Client: The target is a ketosteroid isomerase-related protein from Pseudomonadota. What chemical problem does its site pose for a nanobody?

Consultant: The site includes a helical surface where charged, polar and greasy side chains lie close together. A binder must cover the greasy parts while replacing the water that polar groups give up. The structures and outcomes here are all model predictions, so experiments might show something different.

Client: The target sequence is: MSETHKTILQKANAAITQGDCEGFLAFCTDDTQWNFVGDRTLSGKQAVREWMATAYKEPPRFEVHRLIADGDFLSAVGEITLKDEAGKTARHAYCDVWRFRDGKLAELQAFVVEARLEGDAPARQG

The starting nanobody is: DVQLVESGGGLVQPGGSLRLSCAASESISDDDLMAWYRQGPGEQRELVAVIYPGGSTDYADSVKGRFTISRDNAKNMVYLLMSNLRPEDTAVYYCNRIPDGPWGQGTQVTVSS

Folding the sequences together gives this model.
Amino acid sequence: MSETHKTILQKANAAITQGDCEGFLAFCTDDTQWNFVGDRTLSGKQAVREWMATAYKEPPRFEVHRLIADGDFLSAVGEITLKDEAGKTARHAYCDVWRFRDGKLAELQAFVVEARLEGDAPARQG
Amino acid sequence: DVQLVESGGGLVQPGGSLRLSCAASESISDDDLMAWYRQGPGEQRELVAVIYPGGSTDYADSVKGRFTISRDNAKNMVYLLMSNLRPEDTAVYYCNRIPDGPWGQGTQVTVSS
């Protein structure tokens, strides 16, 4: 079922790129839980819907570089361009770890970091 | 949204075979992700077979090698051929176009001596 999970996420992402947030939510379980690591946790479709209404007022620009599927899990690794409160655009690297339940998106652990012009990784600590 | 009507269920002895049919109310295309789910007594509904855009298929481990999903887009039909049935396959079987919302009534499959 690993290819099924990749196809589902690809179809869900297509809805978001067209500004169709309800189209994405159709692929989610009712109790879907999204953890933006280091930021906030959204519990249930209604919380996600409210967050999307502000965060995705305009469809986000993103690229998926890798999809890595194993069992119930799917990691999507890529880049997303976001605007801050002042309207300044910044490129971010992201890794979304999804857990599926019965063919739907049940859990998200999202890692989003601002990318520097020459690369995505912050300087290593010694 | 497409309406899907399942049929072909029934009572069968262990080791037997059944062919389930799923009739769609409107056209099914090669871009649609079609699937069969099942729900046993007191259990959660589970995905058992999928046919992808382009025609490749995948199966739950519990049914792999025994079940075959297929579709006929010209007839707006999806099928599940079930072979070597076991008592554990007893369930209501549902057809779905992922991620469409409403479930049909399903078709009952009972595997018993």

Numbering is sequential along each chain, with no antibody scheme. Each trial is compared with the template, the best design so far. What happens with L33R and D58I?

Consultant: Predicted affinity decreases. In the template, binder Leu33 in CDR1 grazes target Thr7, Ile8 and Lys11, while Asp58 in CDR2 hydrogen-bonds to the backbone of target Met1. The variant has no reliable pose, so its contacts are unknown, but isoleucine's side chain cannot make that bond.

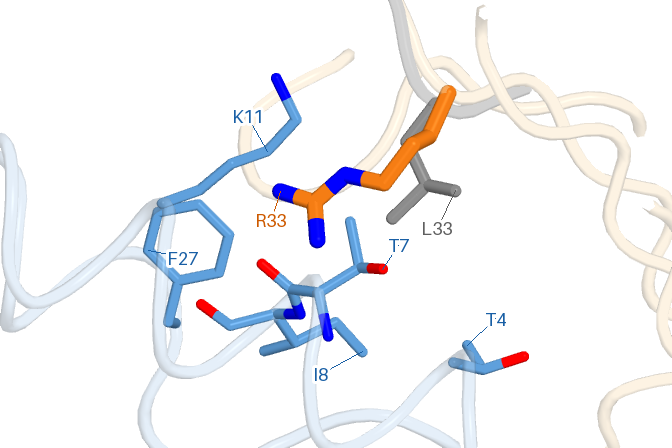
L33R overlaid on the template's pose near target Thr7, Ile8 and Lys11, with the old side chain gray, the new one orange and target residues blue. The close-ups each come from a single predicted structure, whose polar contacts are dashed; the text goes by what most predictions agree on, which may be fewer bonds.

Client: What about Y52R with P99K?

Consultant: This pair lowers predicted affinity and leaves the pose uncertain. Binder Tyr52 in CDR2 lies against target Glu3, Thr4 and Thr7, hydrogen-bonding to Thr4, and Pro99 in CDR3 rests on target Ala26 and Phe27. Flexible cations may be poor substitutes for these rings.

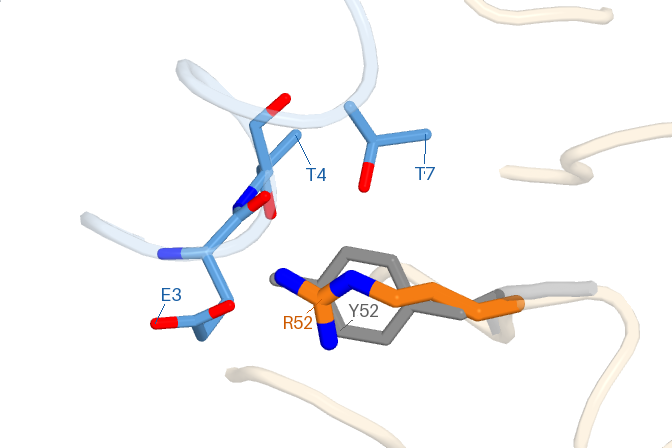
Y52R overlaid on the template's pose, with target Glu3, Thr4 and Thr7.

Client: And V50Q with D58S?

Consultant: Predicted affinity falls, with no dependable pose. Binder Val50 in CDR2 sits against target Met1 and Thr4. Glutamine makes that spot polar, and serine may be too short to replace Asp58's hydrogen bond.

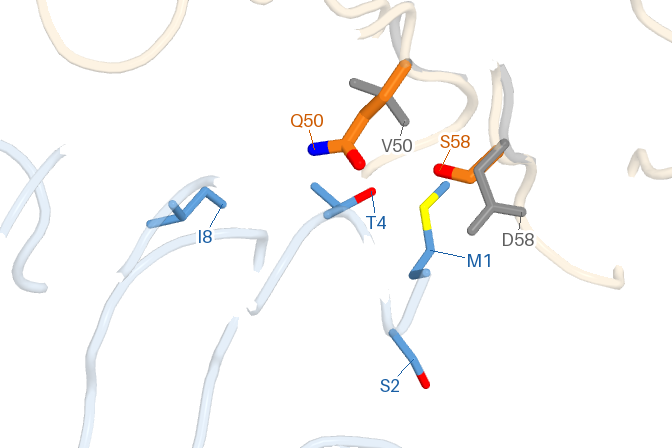
V50Q and D58S overlaid on the template's pose near target Met1, Ser2 and Thr4.

Client: How do V50K and I98W fare?

Consultant: They decrease predicted affinity, and the placement is unclear. Binder Ile98 in CDR3 normally nestles against target Ile8 and Phe27. Tryptophan could crowd that hydrophobic patch, or lysine could bring an unwelcome charge beside target Met1.

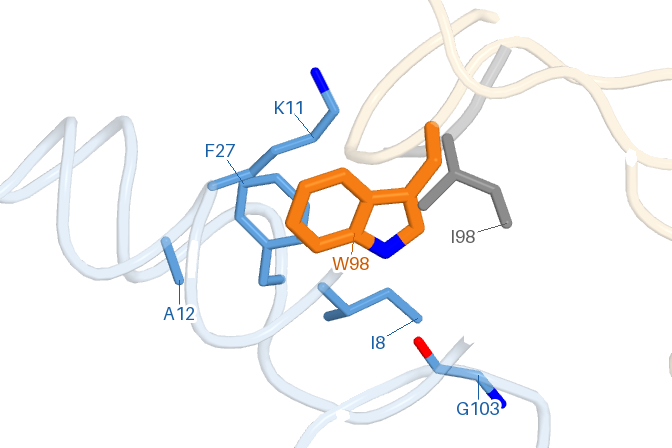
I98W overlaid on the template's pose, with target Ile8, Lys11 and Phe27.

Client: What comes of L33D and P99Y?

Consultant: A decrease in predicted affinity, without a trustworthy pose. Binder Asp33 could in principle pair with target Lys11, while tyrosine may fit badly where compact Pro99 meets target Ala26 and Phe27. This trial cannot separate the effects.

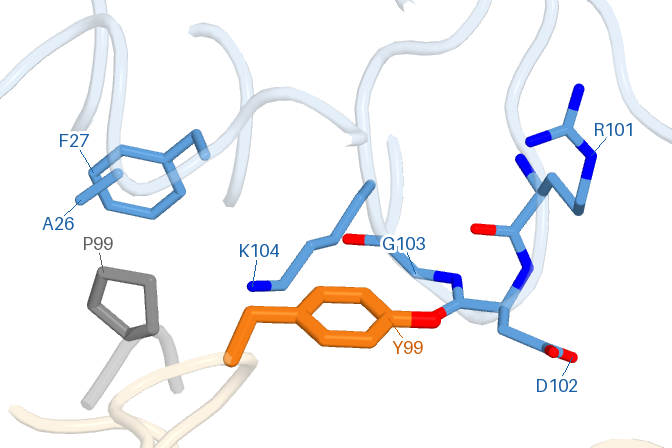
P99Y overlaid on the template's pose near target Ala26, Phe27 and Lys104.

Client: Suppose L33R is combined with Y52R?

Consultant: Predicted affinity drops, and the pose is unresolved. The binder trades side chains touching the target's first helix for long cations. Target Glu3 might welcome one, but nearby Lys11 could repel them.

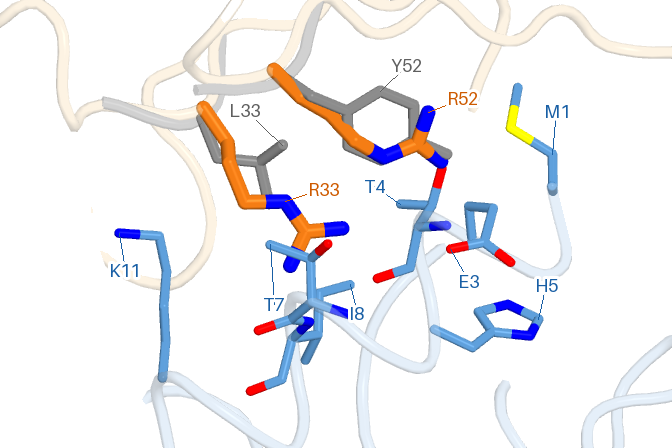
Y52R and L33R overlaid on the template's pose along target Glu3, Thr4, Thr7 and Lys11.

Client: What do D31E and I98V do?

Consultant: They reduce predicted affinity, with doubt over the pose. Binder Asp31 in CDR1 hydrogen-bonds to target Lys11 through its backbone, which glutamate also has. Valine may cover target Ile8 and Phe27 less fully, though the contacts don't settle the cause.

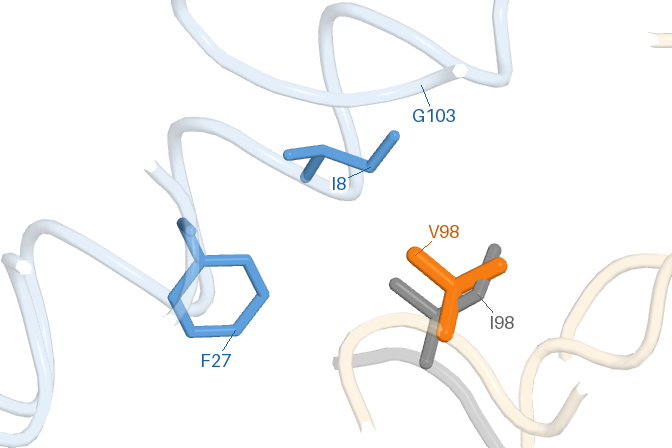
I98V with target Ile8, Phe27 and Gly103.

Client: And L33K with P53Q?

Consultant: Predicted affinity decreases, and no clear pose emerges. Binder Leu33 and Pro53, in CDR2, both brush target Lys11. Lysine would put like charges together, and losing proline may loosen the loop.

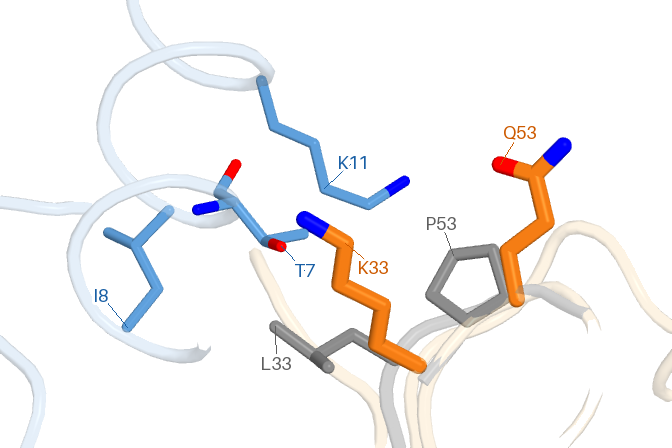
L33K and P53Q overlaid on the template's pose near target Thr7, Ile8 and Lys11.

Client: How about Y52R with D58K?

Consultant: Down goes predicted affinity, with the binder's position in doubt. Its Tyr52 and Asp58 hydrogen-bond around the beginning of the target's first helix. Exposed backbone NH groups at such a spot generally suit acceptors, which arginine and lysine side chains are not.

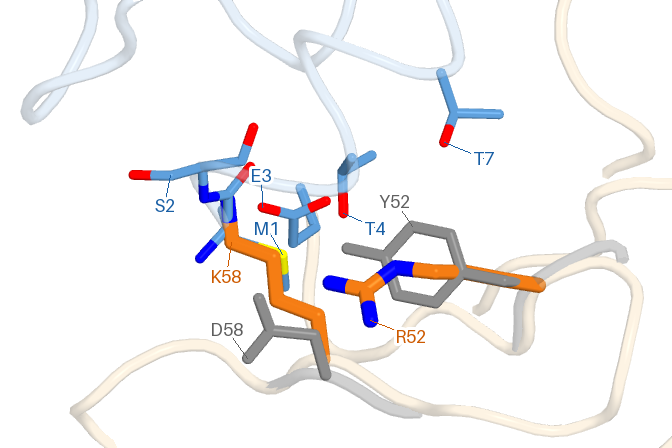
Y52R and D58K overlaid on the template's pose near target Met1, Glu3 and Thr4.

Client: What follows from L33Y and D58Y?

Consultant: Lower predicted affinity and an unreliable pose. A ring at binder position 33 may crowd target Thr7 and Lys11, and one at 58 removes the carboxylate beside target Met1.

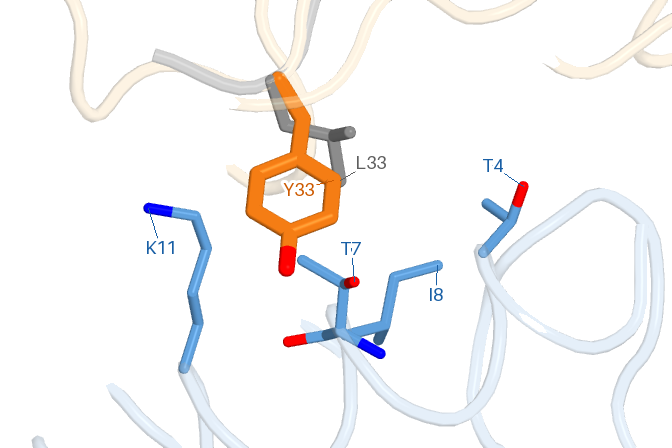
L33Y overlaid on the template's pose, with target Thr7, Ile8 and Lys11.

Client: And L33I with D58G?

Consultant: Predicted affinity declines, with no settled pose. Isoleucine keeps binder position 33 greasy but branches closer to the backbone. Glycine removes the whole side chain that meets target Met1, plausibly the greater disturbance.

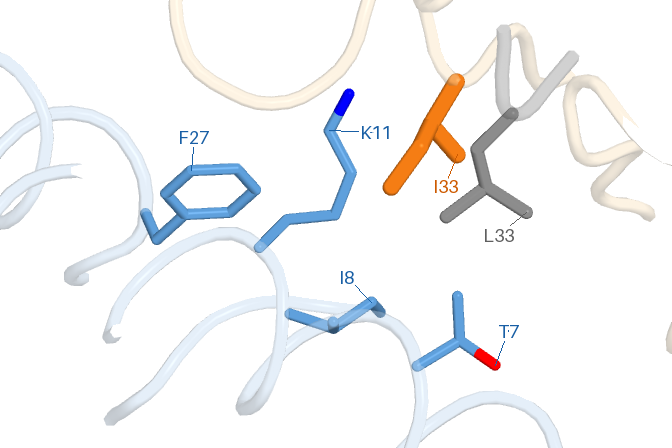
L33I with target Thr7, Ile8, Lys11 and Phe27.

Client: What about I98Y and P99Y together?

Consultant: They decrease predicted affinity and leave the docking uncertain. Binder Ile98 and Pro99 jointly cover target Ile8, Ala26 and Phe27. Adjacent tyrosines may be too bulky to fit there.

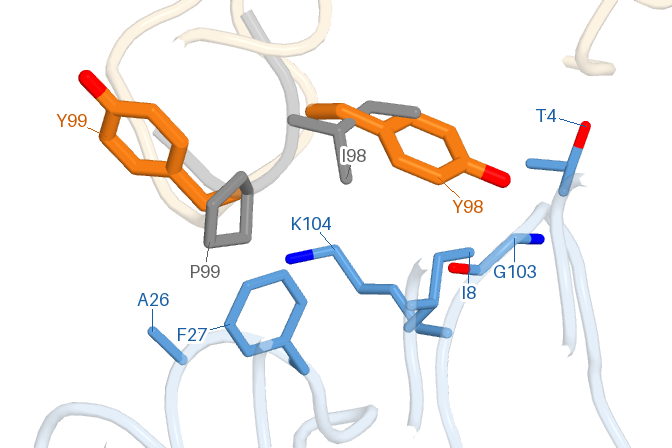
P99Y and I98Y with target Ile8, Ala26 and Phe27.

Client: How do D58A and P99A turn out?

Consultant: Predicted affinity goes down, and the pose is doubtful. Alanine can offer neither binder Asp58's hydrogen bond to target Met1 nor Pro99's rigid ring against target Ala26 and Phe27. Either loss could matter.

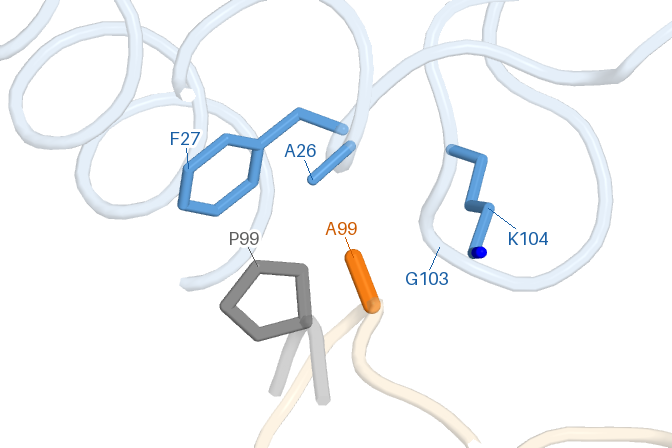
P99A overlaid on the template's pose near target Ala26 and Phe27.

Client: What happens with D58E and Y59I?

Consultant: Predicted affinity increases, and this becomes the template. Where binder Asp58 reaches only target Met1, Glu58 hydrogen-bonds to the backbone of Met1, Ser2, Glu3 and Thr4, and to Thr4's side chain. The extra methylene seems to let the carboxylate cap the start of the helix. Binder position 59 only skims Met1 either way, so glutamate is the likelier contributor, though it is not tested alone.

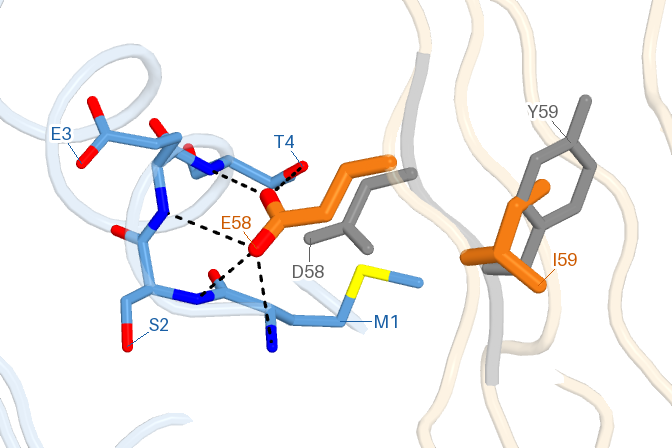
D58E and Y59I with target Met1, Ser2, Glu3 and Thr4.

Client: And V50H with D100Q?

Consultant: Predicted affinity decreases sharply, and no credible pose remains. Histidine puts a larger, polar ring where binder Val50 meets target Met1 and Thr4. Binder Asp100 in CDR3 has only slight contact with target Lys104, but neutralizing it could also cost some attraction.

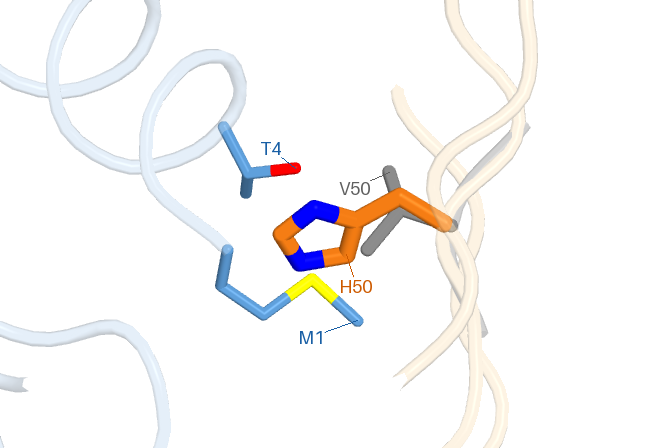
V50H overlaid on the template's pose, with target Met1 and Thr4.

Client: What do L33D and Y52L give?

Consultant: An increase in predicted affinity, so both mutations are kept. Binder Asp33 exchanges leucine's packing on target Thr7 and Lys11 for a salt bridge with Lys11. Leu52 gives up tyrosine's hydrogen bonds and its contact with target Thr7, settling against Glu3 and Thr4. Elsewhere, binder framework Leu47 gains packing and a backbone hydrogen bond with target Asp102, while binder Pro99 loses a backbone hydrogen bond to target Lys104. L33D also appears in a pair that lowers predicted affinity, so its partner mutation or the template evidently matters.

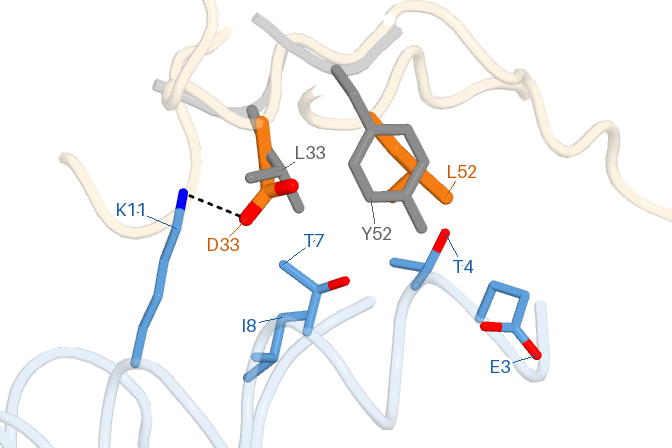
Y52L and L33D with target Glu3, Thr4, Thr7 and Lys11.

Client: How about I59Y and G101E?

Consultant: Predicted affinity rises, making this the template. The restored binder Tyr59 only skims target Met1, as isoleucine does. In CDR3, Gly101 has no lasting target contact, whereas Glu101 forms a salt bridge with target Lys104. That charge pair probably explains the gain, although both mutations arrive together.

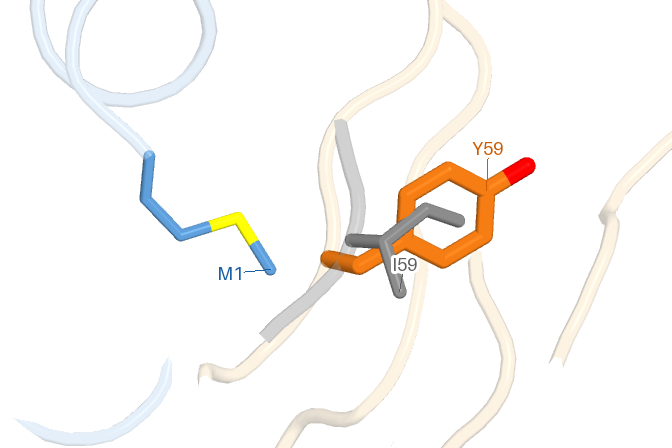
I59Y with target Met1.

Client: And D33L with L52I?

Consultant: These increase predicted affinity and are carried forward. Binder Leu33 gives up the salt bridge but lies against target Thr7, Ile8 and Lys11. Ile52 touches target Glu3 and Thr4 just as leucine does, and binder Pro53 now rests on target Thr7. Closer nonpolar packing may outweigh an exposed charge pair, but neither mutation can be credited alone.

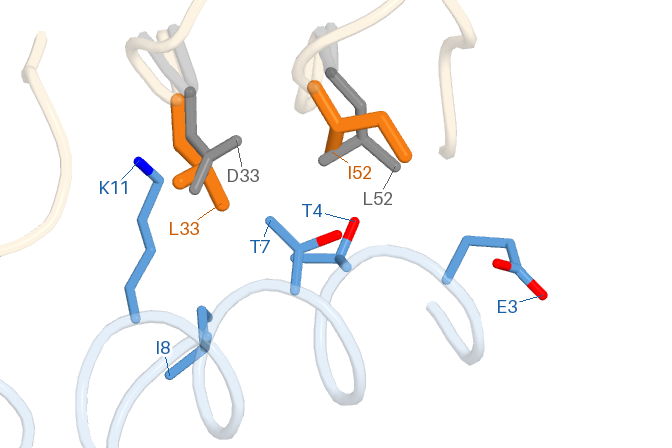
D33L and L52I with target Glu3, Thr4, Thr7, Ile8 and Lys11.

Client: What results from E58I and P99S?

Consultant: A large decrease in predicted affinity, with no reliable pose, so the template stays. Isoleucine cannot reproduce binder Glu58's hydrogen bonds to target Ser2, Glu3 and Thr4, and serine removes the proline ring against target Ala26 and Phe27.

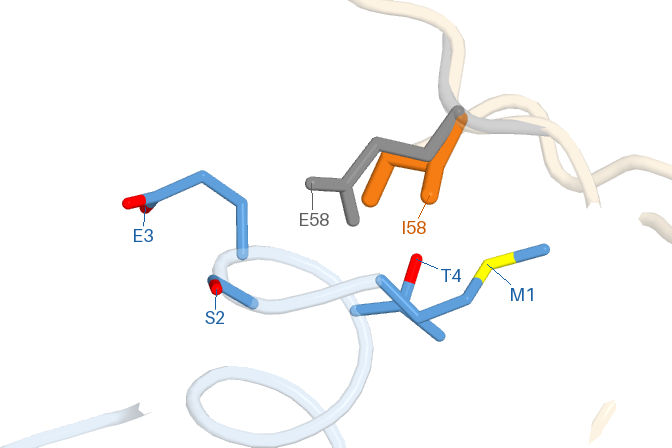
E58I overlaid on the template's pose near target Met1, Ser2, Glu3 and Thr4.

Client: Which design is best overall?

Consultant: The template made by D33L and L52I. Its net changes from the start are Y52I, D58E and G101E, its predicted affinity is far higher, and its interface is modelled with confidence. In this complex, binder Glu101 pairs with target Lys45 instead of Lys104, and framework Tyr37 joins Leu47 in contacting target Asp102.

Its sequence is: DVQLVESGGGLVQPGGSLRLSCAASESISDDDLMAWYRQGPGEQRELVAVIIPGGSTEYADSVKGRFTISRDNAKNMVYLLMSNLRPEDTAVYYCNRIPDEPWGQGTQVTVSS

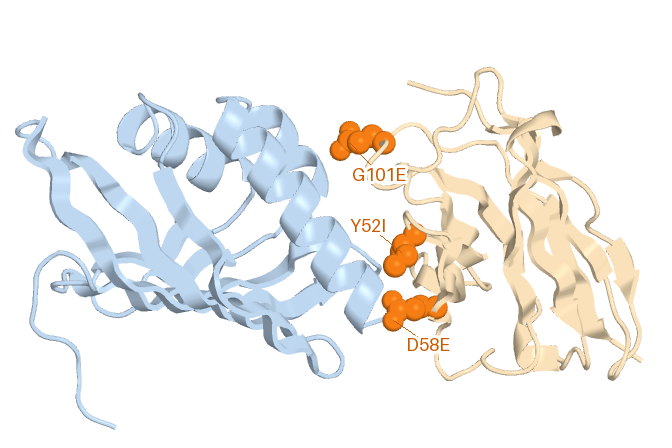
The whole final complex, with the target pale blue, the binder pale orange and side chains that differ from the start as orange spheres.

Client: So what does this target want from a binder?

Consultant: The predictions favor glutamate at binder position 58, accepting hydrogen bonds at the start of the target's first helix. Along that helix they favor compact nonpolar side chains: binder Val50 against target Met1 and Thr4, Ile52 against Glu3 and Thr4, Pro53 against Thr7, and Leu33 against Thr7, Ile8 and Lys11. Aspartate is also workable at 33 in one setting. Binder Ile98 and Pro99 cover target Ile8, Ala26 and Phe27, an acid at binder position 101 can reach a target lysine, and binder Asp31's backbone holds target Lys11.

The predictions argue against losing the acid at binder position 58, adding cations at 33, 50 or 52, placing large aromatics in the 98–99 pair, or replacing Val50 or Pro99. Because every trial pairs mutations, these preferences remain inferences about individual positions.